Target, a MazF family transcriptional regulator from a marine sediment metagenome: MELRRGHIISINKKEWQHSKSKPYRPALVVIEGKGEYTIAAPITHVKKRNKYCIEIHSPDDLVEGSLKYKVSYIKVNDTQPISNKSIRKIIGRINQEKIKEVLTILDEILEKKLIK

Starting binder, a nanobody numbered sequentially along its chain: DVQLVESGGGLVQAGGSLRLSCAASGFTFDDYVMYWGRQAPGKGREWVSGISLTGLKAAYASSVKGRFTISRDNAKNTLYLQMNNLKPEDTALYYCVKEAFPLQPLNRPLSDDDYWGQGTQVTVSS

Predicted starting complex, target first:
């Protein structure tokens, strides 16, 4: 499976599950993985007012595939490594304008991260 | 194999300027936060500056803020450090540094586990 920045993937990650009966959730590939891990942000249908969350509309903001809900939210502030074993399949890809929005927010997050 | 090749160091009088460059290869340059570090004689390595993936955000050590400017050209896989109003205490071996793991903070202690170039010497005479 060749992953690219902007792919929407279906993943099984316990911390992101809403119920045990539907263990797979959408996530956005931010940095493609070449080993055991991919860097991804979770996607949720739950309305978010956090400035680090980006609203996406299916199909308007996608160049391929679809999401279950007409409006979803990319939680860019929750971007993190995920195991490639947790990835089931690619379910879509966002357009270049949404990729630019994600990178802009990510830059802001990286600037403001605190060192322990 | 990751390669980081610094250039642009030299001998300069106090108040002068230098521009350092770092040619990067062997990895996807755009995916990583990049840093400049330095090591003064008889001292440990220190973080100087960090720059975001796009190059639009940067962080600086307090000792260099307002005098140094980090930048990157992702099309050329090149990292830069413009150093103005140089002081004798800026004398050091300057290193281009790639984070070992993606998406680390711009302002952080640099680690031996990060990927370091061989460095370029900057010597500032009074």
């Amino acid at each position: 499976m060749e992953l690219r920045r902007g792919h929407i993937i279906s993943i099984n990650k316990k911390e992101w599950q809403h119920s045990k009966s539907k263990p797979y959730r959408p996530a956005l590939v931010v940095i493609e993985g070449k080993g055991e891990y991919t860097i991804a942000a979770p996607i949720t249908h739950v309305k978010k007012r956090n400035k680090y969350c980006i609203e996406i509309h299916s199909p308007d903001d996608l160049v391929e595939g679809s999401l279950k809900y007409k409006v979803s939210y990319i939680k860019v502030n929750d971007t993190q490594p995920i195991s490639n074993k947790s990835i089931r399949k690619i379910i879509g890809r966002i357009n270049q304008e949404k990729i630019k929005e994600v990178l802009t927010i990510l830059d802001e997050i990286l600037e403001k991260k605190l060192i322990k | 194999d990751v390669q980081l090749v610094e250039s642009g160091g030299g001998l300069v009088q106090a108040g002068g300027s230098l521009r350092l460059s770092c040619a990067a290869s062997g990895f996807t340059f755009d995916d990583y936060v990049m840093y400049w570090g330095r090591q003064a004689p008889g001292k440990g390595r220190e973080w100087v500056s960090g720059i975001s993936l796009t190059g639009l955000k940067a962080a600086y050590a307090s000792s260099v803020k307002g005098r140094f400017t980090i930048s990157r050209d992702n099309a050329k896989n090149t990292l830069y450090l413009q150093m103005n109003n140089l002081k004798p205490e800026d004398t050091a071996l300057y290193y281009c540094v790639k984070e070992a793991f993606p998406l680390q903070p711009l302002n952080r202690p640099l680690s031996d586990d990060d990927y370091w170039g061989q460095g370029t010497q900057v010597t500032v005479s009074s």

The site combined a target helix, running from Leu103 to Lys113, with the strand residues Ile31 and Ile39 and the loop residue Arg5. The nanobody's CDR1 met Arg5 and Ile31, CDR2 faced the helix's acidic Asp107 and Glu111, and CDR3 lay over a hydrophobic patch that included Leu106 and Leu110.

All structures and binding outcomes here were predicted, and none was measured. Each mutant was built on and compared with the incumbent, the best design up to that point.

## Mutant 1: Val33 to Leu, Pro105 to Glu

Val33 in CDR1 grazed the target's Leu110, and Pro105 in CDR3 rested against its Lys113. Changing both was expected to hurt binding badly, and no reliable complex emerged. Glutamate could in principle pair with lysine, but losing proline may have loosened the loop, or the larger leucine may have crowded the interface.

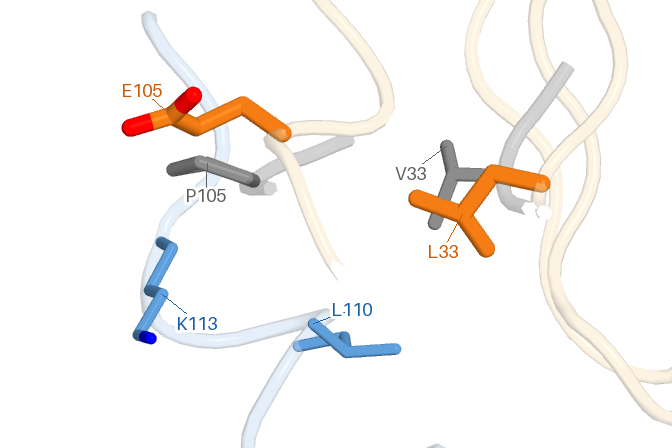
Val33 to Leu and Pro105 to Glu beside the target's Leu110 and Lys113, with old side chains gray, new ones orange and target residues blue. Only one of the repeated predictions is pictured each time, with dashes for its possible hydrogen bonds; the text counts only contacts that most of the models share.

## Mutant 2: Leu106 to Asn

The binder's Leu106, in CDR3, lay against the target's Leu110 and Glu111. Asparagine was expected to hurt severely. It found no stable partner, and the binder shifted, bringing Val33 and Ala59 onto the target's Leu114 and taking Pro105 off Lys113. A polar amide was probably a poor cover for this hydrophobic stretch of helix.

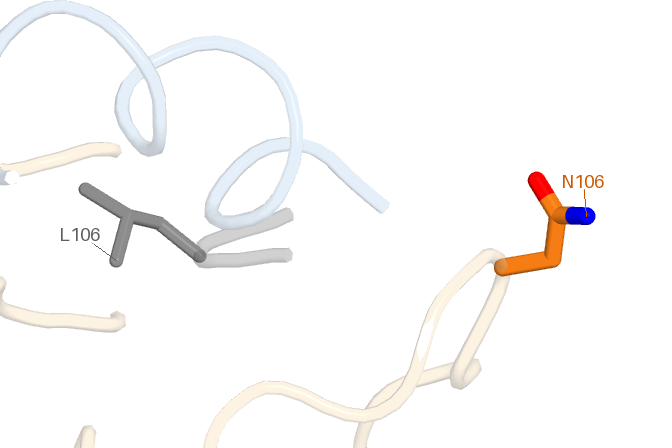
Leu106 to Asn, with the old binder laid onto the new pose.

## Mutant 3: Ser52 to Tyr

Ser52 in CDR2 sat against the target's Asp107 and hydrogen-bonded to it. Tyrosine was expected to hurt greatly, and the binder could not be placed with confidence. Although tyrosine also carries a hydroxyl, its ring probably could not fit where serine had tucked in.

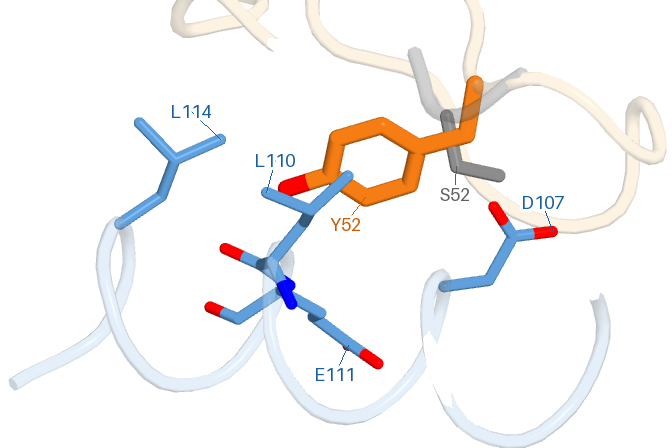
Ser52 to Tyr, with the target's Asp107, Leu110, Glu111 and Leu114.

## Mutant 4: Leu53 to Val

Leu53 in CDR2 lightly brushed the target's Arg5, Leu106, Asp107 and Leu110. Shortening it to valine was expected to hurt badly, leaving no dependable model of the complex. Such light contacts hardly explained the loss, though leucine's reach may have helped fill the space between these residues.

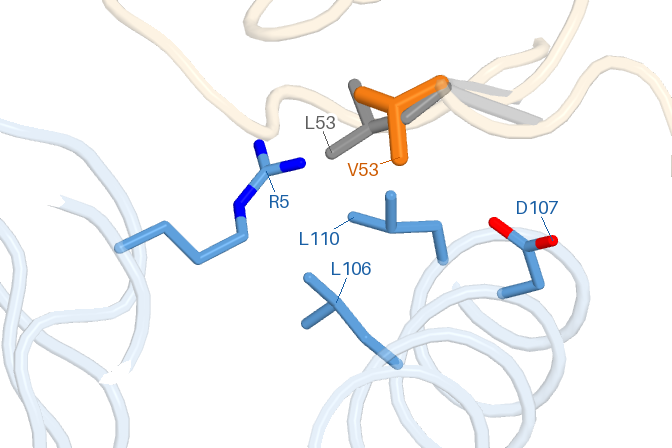
Leu53 to Val, with the target's Arg5, Leu106, Asp107 and Leu110.

## Mutant 5: Gln104 to Ile

Gln104 in CDR3 made only glancing contact with the target's Leu110. Isoleucine was expected to hurt severely, and the binding position became uncertain. The contacts offered no clear reason; a branched side chain may have disturbed the loop's shape.

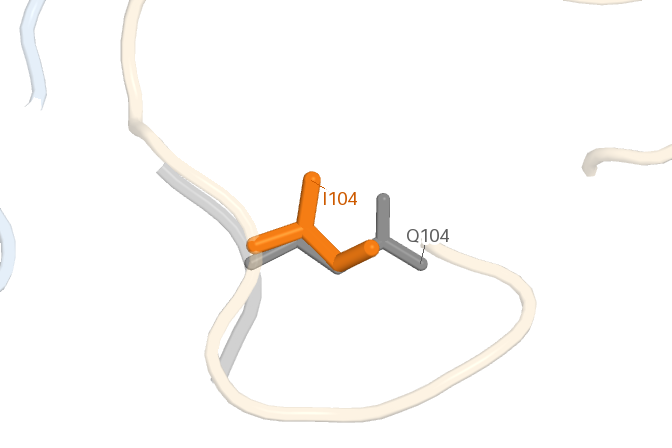
Close-up of Gln104 to Ile in the binder.

## Mutant 6: Leu56 to Met, Pro102 to Leu

Leu56 in CDR2 skimmed the target's Asp107, while Pro102 in CDR3 leaned on its Ile39. The pair of mutations was expected to hurt. Met56 remained a marginal contact, and Leu102 reached the target's Ile31 as well as Ile39. Proline's rigidity may have been worth more than the added contact, although methionine could also have been responsible.

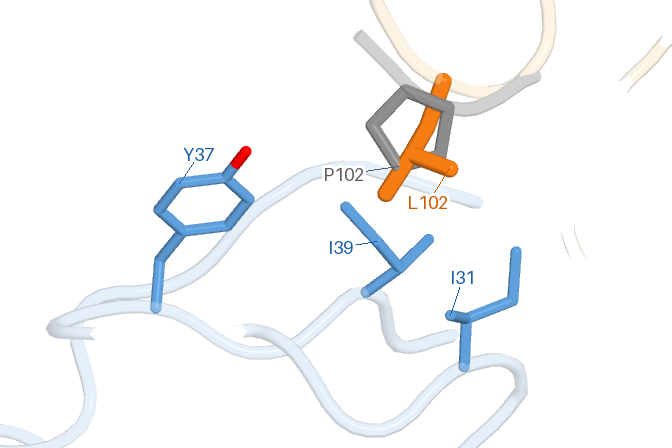
Pro102 to Leu, with the target's Ile31, Tyr37 and Ile39.

## Mutant 7: Ser52 to Arg, Pro102 to Val

These mutations replaced the serine bonded to the target's Asp107 and the proline resting on its Ile39. Together they were expected to hurt greatly, and no trustworthy complex was modelled. Arginine complemented the nearby acids in charge but, like tyrosine, may have been too large. The loss of proline could have contributed too.

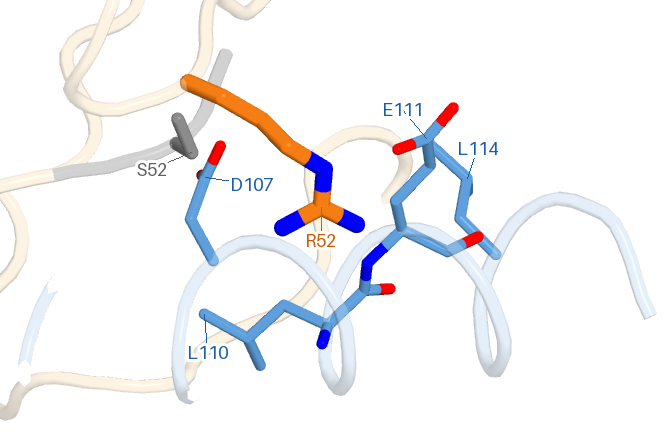
Ser52 to Arg, with the target's Asp107, Leu110, Glu111 and Leu114.

## Mutant 8: Phe101 to Met

Phe101 in CDR3 had no lasting contact with the target. Methionine was expected to make little difference, and the incumbent stayed. The new side chain was equally unengaged, which probably explained why the exchange was tolerated.

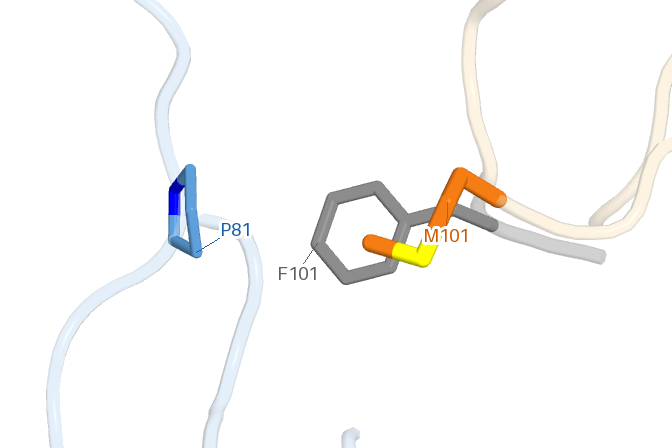
Phe101 to Met, with the target's Pro81.

## Mutant 9: Leu106 to Ala

This mutation cut the binder's leucine, which lay on the target's Leu110 and Glu111, back to a methyl group. It was expected to hurt badly, and the binder had no well-defined placement. Taken with the asparagine result, this suggested that the position needed nonpolar character and enough length to reach the helix.

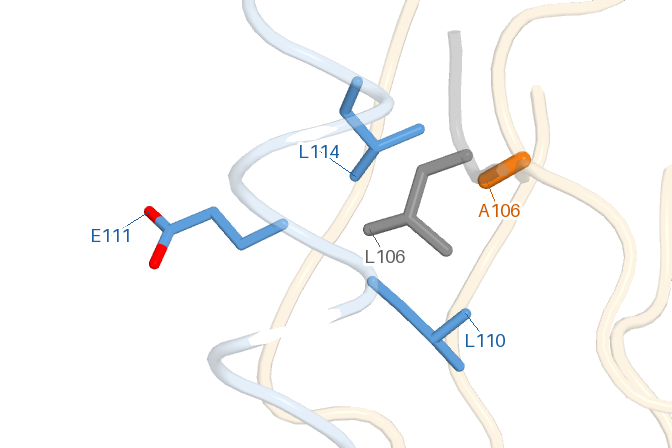
Leu106 to Ala, with the target's Leu110, Glu111 and Leu114.

## Mutant 10: Pro102 to Leu, Leu103 to Ala

In CDR3, Pro102 touched the target's Ile39, and Leu103 nestled among the target's Ile31, Leu106 and Leu110. The double mutation was expected to hurt severely, with no credible complex. Mutant 6 had carried Leu102 at a smaller cost, which pointed to alanine leaving a hydrophobic gap, although that change was never tested alone.

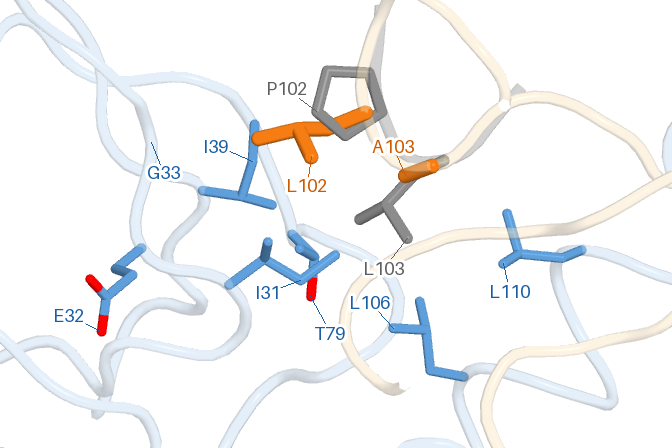
Pro102 to Leu and Leu103 to Ala, with target residues including Ile31, Ile39, Leu106 and Leu110.

## Mutant 11: Asp30 to Ala

Asp30 in CDR1 lay at the fringe of the target's Arg5. Alanine was expected to leave binding about the same, and it was not carried forward. It grazed Arg5 just as aspartate had. With no salt bridge from position 30 in this design, there was apparently little to lose.

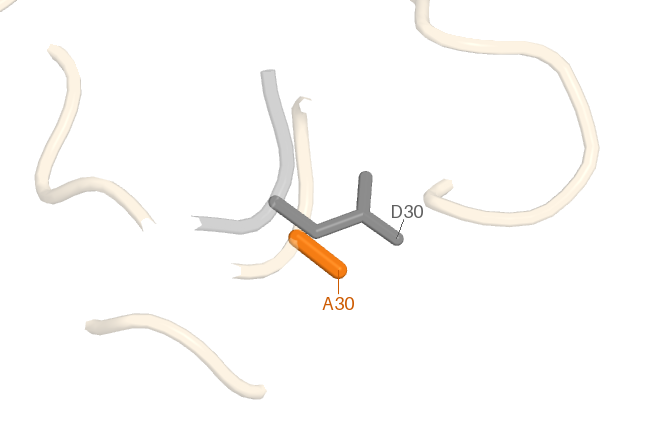
Close-up of Asp30 to Ala in the binder.

## Mutant 12: Lys57 to Ser, Arg108 to Gly

Lys57 in CDR2 lay along the target's Asp107 and Glu111, forming a salt bridge with the latter; Arg108 in CDR3 had no regular partner on the target. Replacing both was expected to hurt greatly, and the predicted arrangement was unreliable. Losing positive charge opposite an acidic surface was a plausible cause, but glycine may also have slackened CDR3.

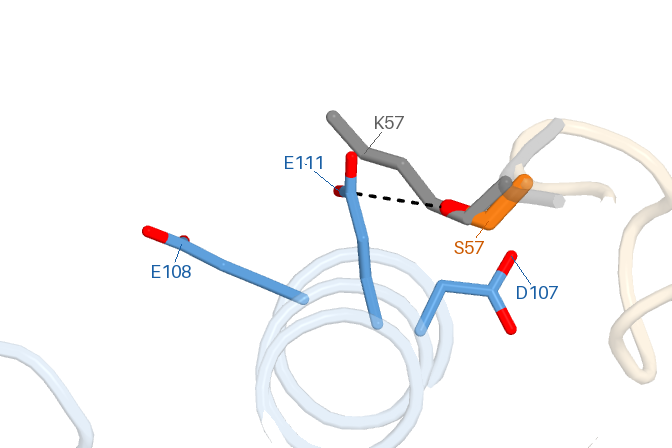
Lys57 to Ser, with the target's Asp107, Glu108 and Glu111.

## Mutant 13: Asp31 to Glu, Leu106 to Met

Asp31 in CDR1 formed a salt bridge with the target's Arg5 and touched its Ile31, while the binder's Leu106 covered the target's Leu110 and Glu111. These mutations were expected to help, and the mutant became the incumbent.

Glu31 kept both interactions and lay more closely along Arg5, though it came near the like charge of the target's Glu32. Met106 held Leu110 and exchanged Glu111 for Leu114, a better chemical match. Elsewhere, Asp30 gained a salt bridge to Arg5, Val33 and Leu53 settled onto the target's Leu110 and Leu106 respectively, and Pro105 left Lys113. Longer side chains of similar chemistry seemed to seat the binder better, but neither mutation could be credited separately.

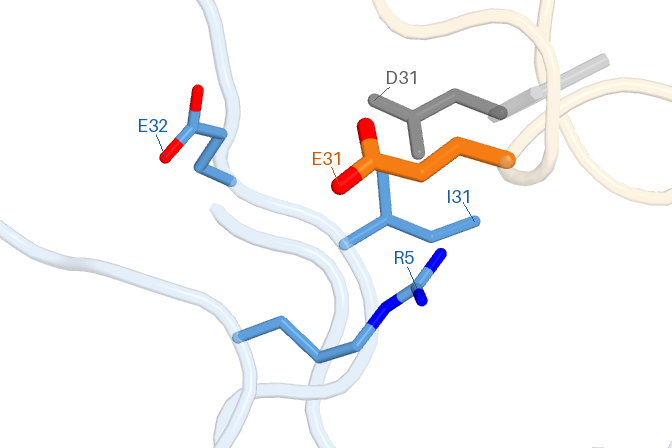
Asp31 to Glu, with the target's Arg5, Ile31 and Glu32.

## Mutant 14: Asp30 to Asn

In the new incumbent, the binder's Asp30 was paired with the target's Arg5. Its neutral counterpart, asparagine, was expected to hurt. Asn30 hydrogen-bonded to Arg5 through side chain and backbone, and Pro105 regained the target's Lys113, but these apparently did not replace the salt bridge. The earlier tolerance of alanine suggested that this charge mattered only once it was engaged.

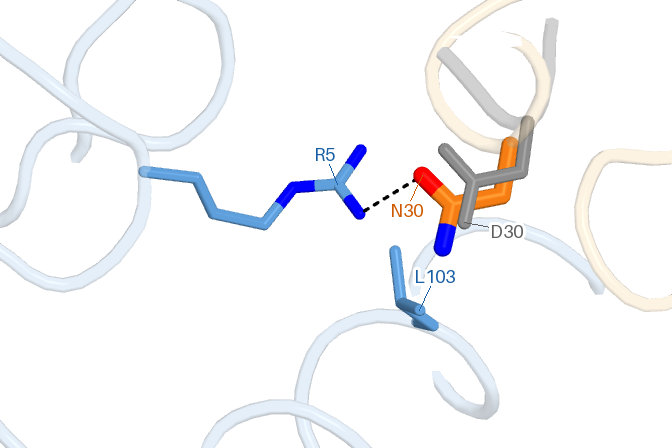
Asp30 to Asn, with the target's Arg5 and Leu103.

## Mutant 15: Thr54 to Val

Thr54 in CDR2 touched the target's Leu103 and Asp107, hydrogen-bonding to the aspartate through both hydroxyl and backbone. Valine, which has a methyl in place of that hydroxyl, was expected to help, and this mutant became the incumbent.

Val54 kept both contacts and the backbone bond. The backbones of the binder's Gly55 and Leu56 now also bonded to Asp107, and Leu56 met the target's Thr104. Valine probably suited the neighbouring target leucine better, while the loop's backbone more than made up for the lost hydroxyl.

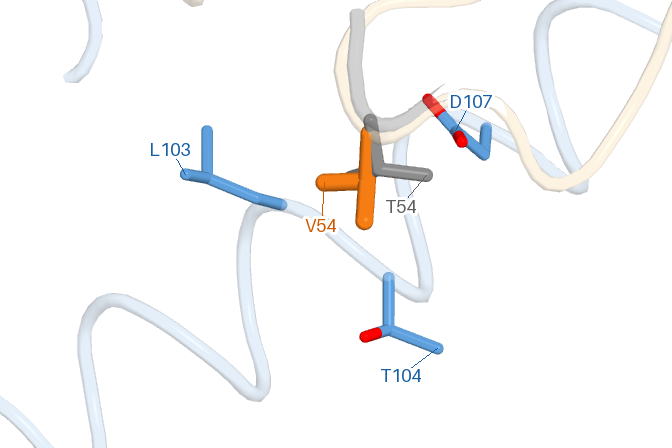
Thr54 to Val, with the target's Leu103, Thr104 and Asp107.

## The resulting design

Mutant 15 was the best overall, carrying Asp31 to Glu, Thr54 to Val and Leu106 to Met. It was expected to bind far better than the starting nanobody, and its interface was modelled with confidence.

Its sequence: DVQLVESGGGLVQAGGSLRLSCAASGFTFDEYVMYWGRQAPGKGREWVSGISLVGLKAAYASSVKGRFTISRDNAKNTLYLQMNNLKPEDTALYYCVKEAFPLQPMNRPLSDDDYWGQGTQVTVSS

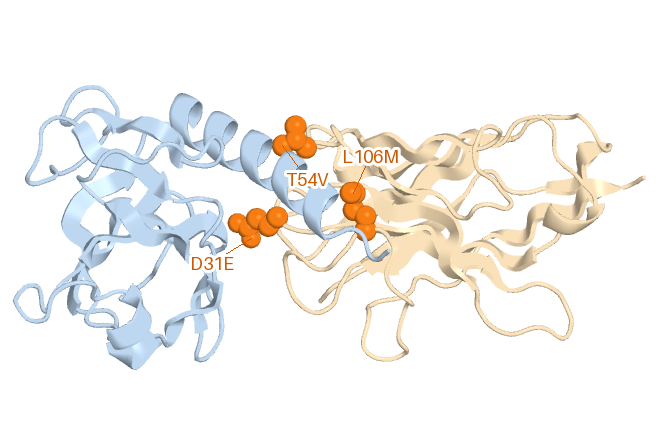
The whole final complex, with the target pale blue, the binder pale orange and the side chains that differ from the start as orange spheres.

## What the target wanted

The predictions favored a CDR2 wrapped around the target's Asp107, with a small hydrogen-bonding serine at 52, leucine at 53, valine at 54 and backbone bonds from 53 through 56. Opposite charges flanked this centre: the binder's Lys57 paired with Glu111, and its Asp30 with Arg5. The binder's Glu31 ended against the target's Ile31, still near Glu32 and without its own salt bridge.

On the hydrophobic patch, they favored substantial nonpolar side chains in CDR3: Leu103 against the target's Ile31 and Leu106, and Met106 against its Leu110 and Leu114. The binder's Val33 also covered Leu110, while its Pro105 and Asn107 reached the target's Ile115.

They argued against bulk at binder position 52, short or polar residues at 106, valine at 53, isoleucine at 104 and neutralizing Asp30 once it was paired. Replacing Val33, Leu56, Lys57, Pro102, Leu103, Pro105 or Arg108 also fared poorly, though only in double mutants, so their individual roles remained less certain.